# Tuning a nanobody against a TumE family protein

The target is a toxin-antitoxin system TumE family protein from Thermodesulfobacteriales.

Target sequence: MFYKLVKQFESIIKEYKIKDYVKFGTAQKLIAEIKFIDDSVLYIKEYIFTDGRRKYAFHWQNKKGQMIIRWDNSPHHSYLKTFPHHKHLGGEIQESKEIYLPEIFNFIYKRISNLKNGAET

Starting nanobody, numbered sequentially along the chain: EVQLLESGGGLVQPGGSLRLSCAASGRTIEFSDMAWFRQAPGKERELVSEIFWFGSTNYADSVKGRFTISRDNSKNTLYLQMNSLKPEDTAVYYCNADDWDVYPDSDYWGQGTLVTVSS

The two are predicted to dock like this:
């Protein structure tokens, strides 16, 4: 899955690094980072446990190290309708459905493509 | 299980410095999010600083520029360097780790170390 996504989105990827990867049956652990052509970085931590439950954090930050958006399912925001799934945007906690890497890559692709188009102004 | 042991607290005068340590055992903290929290008497526990598994850090506004969080993976230890200490920094300081290798309750807390800033 991961390397197929990197290949699919290679036009916006400058480099990537797999920090840790473990697969055992249906369970897996992935810790990776991707630097995009605008020098923004996505930090990936995704665990799938043997019972199929999933824990994730996807943290996207700009070249200055400032958070653009983060998706995670940490159980610290029980007041949200989408608990435990949420996102961090503009310093605020917002509702988010459970999200997966293909959707994250597509979101980032759209943002980077829009910035390239807007940068001509 | 991850076990967290804080040390380095004590009594210090305003303007002084302390370095807190949080030694982790049982598992490596290399891929954990870690944080320092504090709780003053009669107040709720509040976030002081955090360090993500990828090295980026956050600080509460009240400590920015005075406190520095760091991690030494070779010693499996988290640090908090506290400079220019003020009386309002008086609290019990807690180490926190979010270690995902333990399903699904991955939050670990130390027992705390007391920091008292008074003249």
């Amino acid at each position: 899955m991961f390397y197929k996504l990197v290949k699919q989105f290679e036009s916006i990827i400058k480099e990537y690094k797999i920090k840790d990867y473990v697969k055992f049956g249906t369970a897996q652990k992935l810790i990776a980072e991707i630097k995009f052509i605008d020098d923004s970085v996505l930090y990936i931590k995704e665990y799938i446990f043997t019972d199929g439950r999933r824990k994730y954090a996807f943290h996207w930050q700009n070249k200055k190290g400032q958070m653009i958006i983060r998706w995670d399912n940490s159980p610290h925001h029980s007041y949200l309708k989408t608990f435990p799934h949420h996102k961090h945007l503009g310093g605020e906690i917002q509702e988010s459905k459970e999200i997966y890497l293909p959707e994250i890559f597509n979101f980032i692709y759209k943002r980077i493509s829009n910035l390239k188009n807007g940068a001509e102004t | 299980e991850v076990q967290l042991l804080e040390s380095g607290g004590g009594l210090v005068q305003p303007g002084g410095s302390l370095r807190l340590s949080c030694a982790a055992s049982g598992r490596t903290i290399e891929f954990s999010d870690m944080a320092w929290f504090r709780q003053a008497p009669g107040k709720e526990r509040e976030l002081v600083s955090e360090i993500f598994w990828f090295g980026s850090t956050n600080y509460a506004d009240s400590v920015k520029g005075r406190f520095t969080i760091s991690r030494d993976n070779s010693k499996n230890t988290l640090y908090l360097q506290m400079n220019s200490l003020k009386p309002e920094d008086t609290a019990v300081y807690y180490c926190n780790a979010d270690d995902w290798d333990v399903y699904p309750d991955s939050d670990y807390w130390g027992q705390g170390t007391l920091v008292t800033v008074s003249s």

All structures here are modeled, and every effect on binding is a computed estimate that no experiment has tested.

## The aromatic residues and their polar neighbors

Problem: In the binder's CDR2, W53 rests against target Y43, I44, K45 and A57, and F54 against target Y43 and H59. What do W53Y and F54T do?

Solution: The mutant is expected to be a much weaker binder, so the starting design remains the current lead. No reliable binding pose emerges. Shrinking two adjacent aromatics probably leaves too little surface to cover the target's strands.

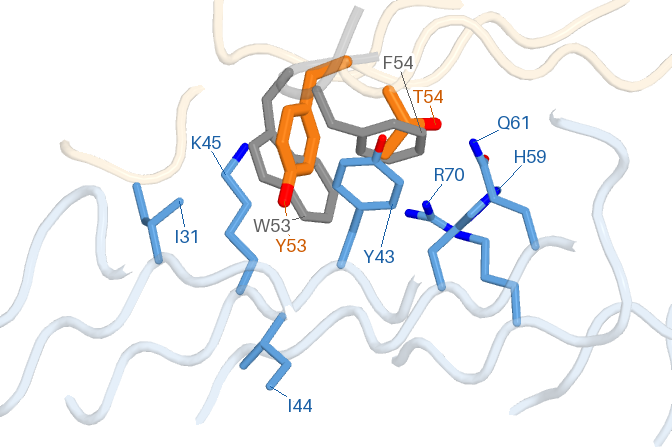
W53Y and F54T near target Y43, K45 and H59, with old side chains gray, new ones orange and target residues blue. Only one of the repeated predictions is pictured each time, with dashes for its possible hydrogen bonds; some don't hold up in repeat predictions, and the text doesn't count them.

Problem: Binder S32 grazes target K45, while D98 forms a salt bridge with target K55. How about S32G with D98E?

Solution: A far weaker binder is expected, and its placement is uncertain. Glycine may loosen CDR1, though its effect cannot be separated from that of the longer acid.

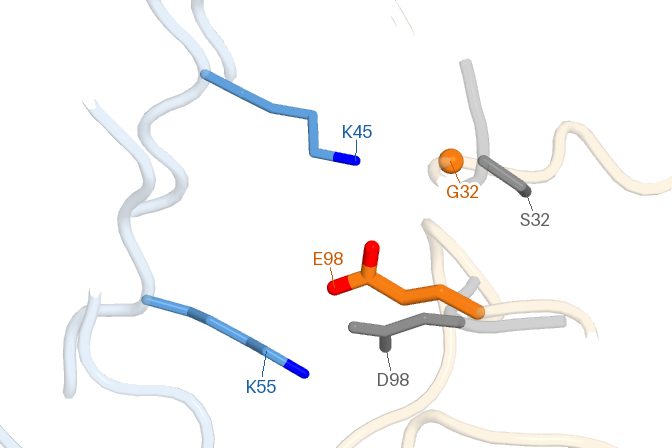
S32G and D98E overlaid on the current lead's pose, beside target K45 and K55.

Problem: Binder F31 touches target D20 and I31 and makes a backbone hydrogen bond to K45. Binder Y103 lies against target F49 and R53, hydrogen bonding to the latter. What follows from F31I and Y103F?

Solution: This pair is expected to give a much weaker binder. Both side chains stay hydrophobic, and without a dependable pose, contacts cannot explain the drop.

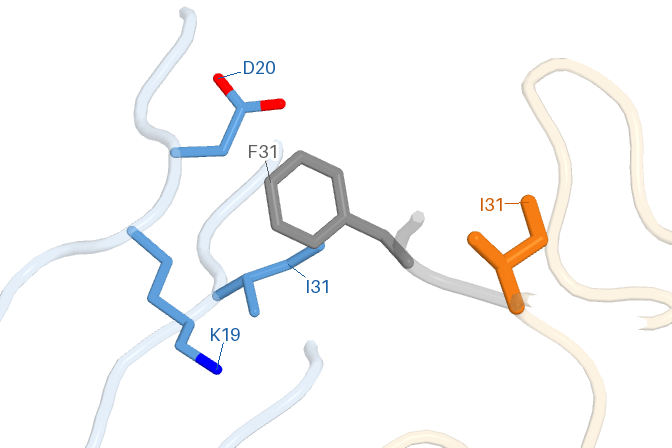
F31I beside target K19, D20 and I31.

Problem: F31R puts a charge where the ring meets target D20 and I31, and S106D replaces a serine hydrogen bonded to target K55. How do these charges fare?

Solution: The mutant is expected to be a weaker binder, with no clear docking position. Each new charge has an opposite one nearby, but proximity alone is apparently not enough.

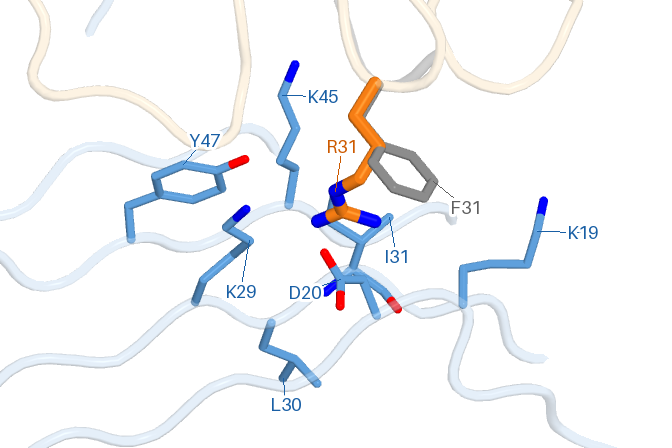
F31R overlaid on the current lead's pose, near target K19, D20, I31 and K45.

Problem: F31P removes the same ring from target D20 and I31, while D101T gives up a salt bridge to target K29. What is the effect?

Solution: Binding is expected to be about as strong as before, and the current lead stays. Binder P31 keeps the backbone bond to target K45, while T101 has no lasting partner. Binder F52 gains contact with target H59, and Y103 loses its hydrogen bond to target R53. Neither the ring nor the salt bridge seems essential.

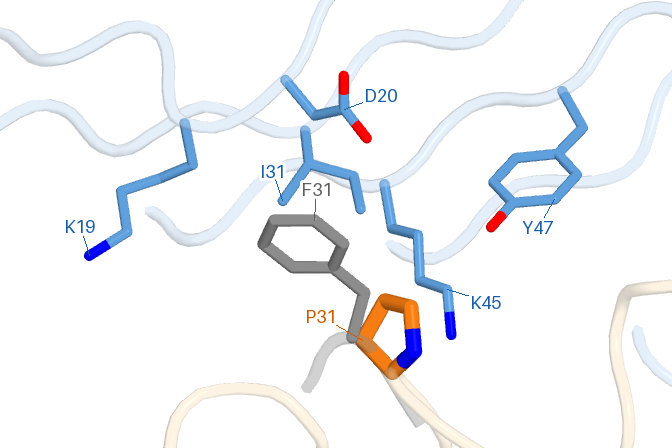
F31P among target D20, I31 and K45.

## CDR2 beside target H59, Q61 and R70

Problem: Binder F52 leans on target R70, and F54 on target Y43 and H59. What happens with F52G and F54I?

Solution: Expect a much weaker binder. The model cannot place it reliably, perhaps because flat rings suit these flat target side chains better than glycine or a branched chain does.

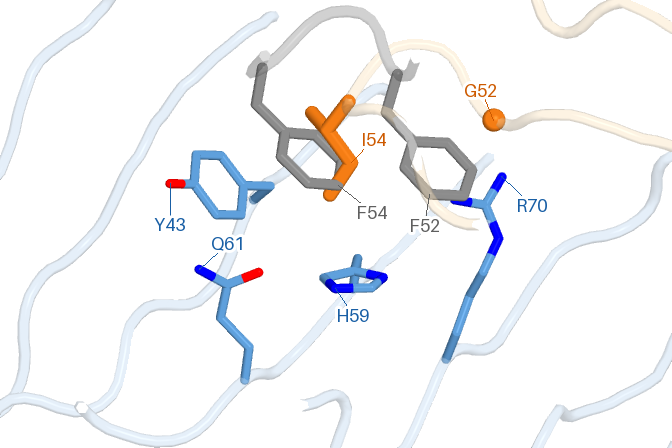
F52G and F54I facing target Y43, H59 and R70.

Problem: F54A trims the ring touching target Y43 and H59, and P104E replaces a proline that just brushes target K55. Where does that leave binding?

Solution: The result is expected to be a far weaker binder, and no convincing complex forms. Lost aromatic packing, a more flexible CDR3, or both could be responsible.

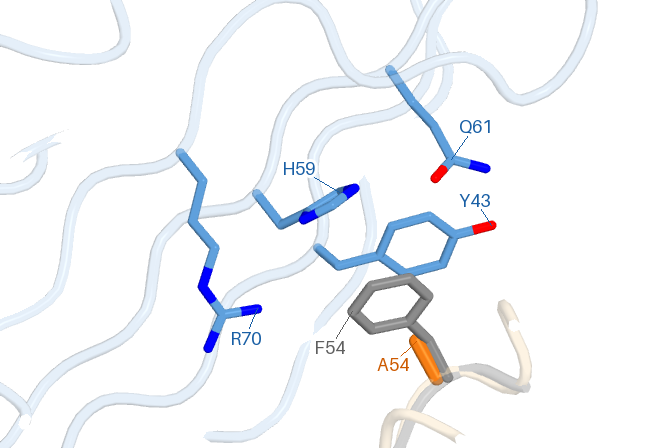
F54A overlaid on the current lead's pose, near target Y43 and H59.

Problem: Binder S56 hydrogen bonds to target Q61, and D101 pairs with target K29. What about S56R with D101S?

Solution: A much weaker binder is expected, with an unresolved pose. Since the mutant containing D101T loses that salt bridge without evident cost, the bulky arginine is the likelier cause, though it is not tested alone.

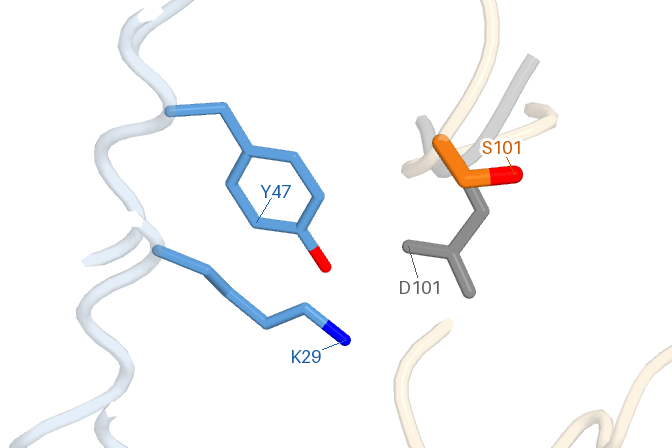
D101S overlaid on the current lead's pose, beside target K29 and Y47.

Problem: S56T adds a methyl to the serine bonded to target Q61, and D99N neutralizes an aspartate with no stable target contact. How does this mutant compare?

Solution: It is expected to be a stronger binder and becomes the current lead, carrying both mutations forward. Binder T56 keeps the bond to target Q61, and N99 adds a backbone hydrogen bond to target K55.

Elsewhere, binder F52, W53 and Y103 gain packing against target H59, I31 and K55, respectively. W53 leaves target I44 and A57, and Y103 drops its hydrogen bond to target R53. The new backbone bond may seat CDR3 better, but either mutation could contribute.

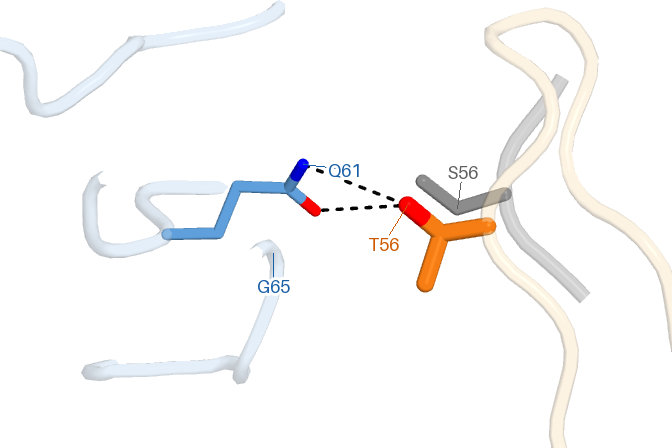
S56T beside target Q61 and G65.

## The loops across the target's strands

Problem: Binder D33 forms a salt bridge with target R70, while Y103 now contacts target F49, R53 and K55. What do D33G and Y103L bring?

Solution: They are expected to make a much weaker binder, which finds no trustworthy pose. Glycine cannot balance the arginine's charge and may loosen CDR1, although the leucine could also matter.

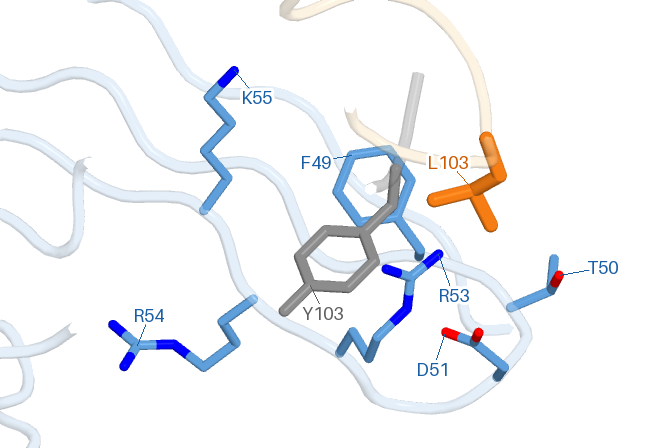
Y103L near target F49, R53 and K55.

Problem: Binder F31 touches target K19, D20 and I31, with its backbone bonded to K45. Binder W53 covers target K19, I31, Y43 and K45. What if they become F31H and W53D?

Solution: This mutant is expected to be a far weaker binder, and its position is unclear. Despite the nearby lysines, aspartate probably cannot replace a broad ring that buries nonpolar surface, including the lysines' own carbon chains. Histidine's share is unknown.

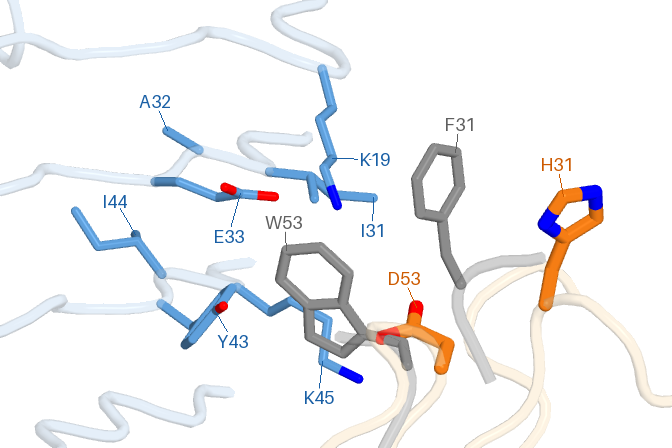
F31H and W53D beside target K19, I31, Y43 and K45.

Problem: Binder F52 sits against target H59 and R70, and F54 against target Y43 and H59. How do the conservative mutations F52L and F54Y fare?

Solution: A much weaker binder is again expected, without a settled pose. This patch may be sensitive to shape, whether to the lost ring, the added hydroxyl or both.

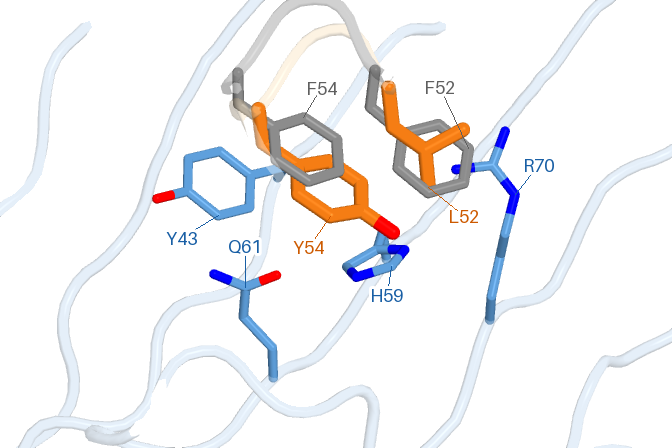
F52L and F54Y overlaid on the current lead's pose, with target Y43, H59 and R70.

## Around target K45, K55 and R70

Problem: Binder N99 and V102 each make a backbone hydrogen bond to target K55. What comes of N99Y and V102A?

Solution: Together they are expected to yield a far weaker binder. Neither new residue holds a steady contact. Binder D98 switches from target K45 to K55, and W53 regains target I44 and A57, while binder F31 and Y103 lose target K19 and K55, respectively. Side chains can evidently influence backbone bonds, probably by shaping the loop.

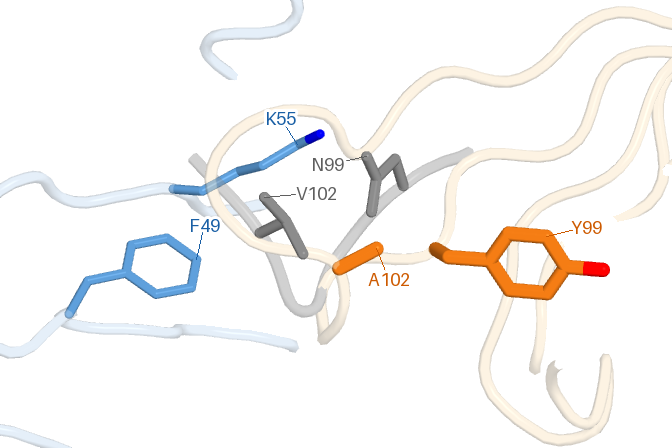
N99Y and V102A near target F49 and K55.

Problem: F31M replaces the ring against target K19, D20 and I31, and D98E lengthens the acid now paired with target K45. Does binding change?

Solution: The mutant is expected to be a comparable binder, so the current lead is kept. Binder M31 retains target K19, I31 and the backbone bond to K45, and E98 preserves the salt bridge. This casts suspicion on S32G in the earlier D98E mutant, though the backgrounds differ.

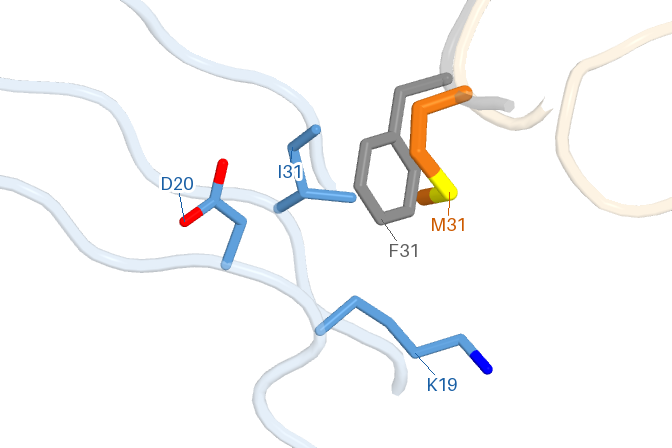
F31M beside target K19, D20 and I31.

Problem: Binder S32 only skims target K45, whereas Y103 lies along target F49, R53 and K55. What happens with S32K and Y103G?

Solution: A stronger binder is expected, and both mutations join the current lead. Binder K32 and G103 make only glancing contact with target K45 and R53, respectively, but V102 now nestles against target F49. Glycine may let CDR3 settle differently, although a contribution from the lysine cannot be excluded.

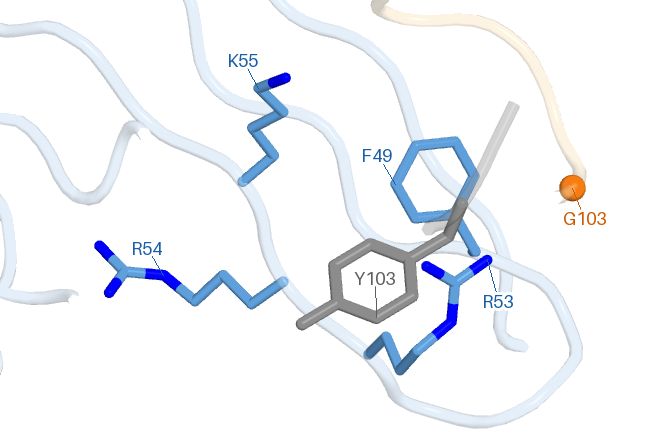
Y103G near target F49, R53 and K55.

Problem: F52S removes the ring against target H59 and R70, and N99D reverts the residue whose backbone bonds to target K55. What results?

Solution: The mutant is expected to be a much weaker binder and lacks a credible pose. Losing aromatic packing and undoing part of an earlier gain are both plausible causes.

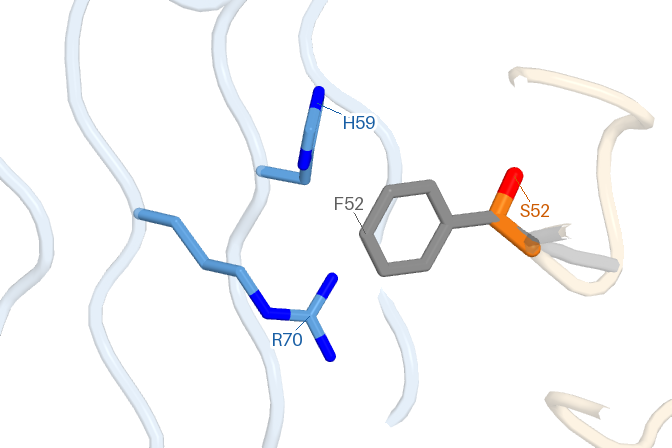
F52S overlaid on the current lead's pose, beside target H59 and R70.

Problem: Binder F31 contacts target K19 and I31 and bonds through its backbone to K45. Binder W100 spans target K45, Y47, K55, Y56 and A57. How do F31I and W100Y compare?

Solution: Expect a far weaker binder. The pose shifts, binder I31 keeps only its backbone bond, and Y100 misses target A57. Binder P104 moves against target F49, R53 and K55, while V102 loses target F49 and D105 loses target K55 and P75. The smaller ring may anchor CDR3 less well, but F31I also appears in an earlier, much weaker prediction.

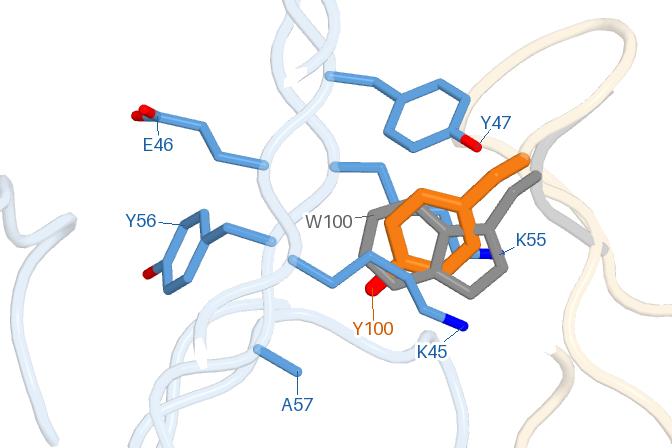
W100Y among target K45, Y47, K55, Y56 and A57.

## What this target wants

The best design carries S32K, S56T, D99N and Y103G, and is expected to be a much stronger binder than the starting nanobody.

Final sequence: EVQLLESGGGLVQPGGSLRLSCAASGRTIEFKDMAWFRQAPGKERELVSEIFWFGTTNYADSVKGRFTISRDNSKNTLYLQMNSLKPEDTAVYYCNADNWDVGPDSDYWGQGTLVTVSS

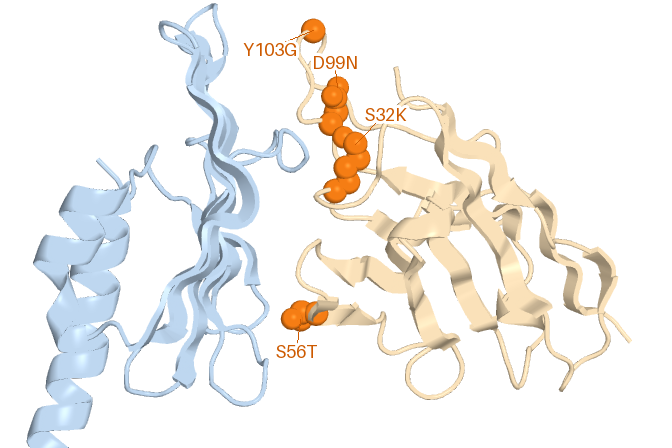
The whole final complex, with the target pale blue, the binder pale orange and side chains that differ from the start as orange spheres.

The predictions favor broad aromatic side chains across the target's strands. Binder F52 and F54 cover target Y43, H59 and R70, W53 covers target K19, I31, Y43 and K45, and W100 reaches from target K45 and Y47 to A57.

Around that core, the favored design pairs binder D33, D98 and D105 with target R70, K45 and K55, respectively. Binder T56, the N99 backbone and D107 hydrogen bond to target Q61, K55 and H76. Glycine at binder position 103 is compatible with V102 packing against target F49.

Binder position 31 tolerates methionine or proline, 98 accepts glutamate, and 101 can do without its charge. Because every mutation comes in a pair, individual preferences remain inferences. Still, the predictions argue against shrinking or reshaping the four core aromatics, putting glycine at 32 or 33, using isoleucine at 31, or adding a bulky side chain at 56 or 99.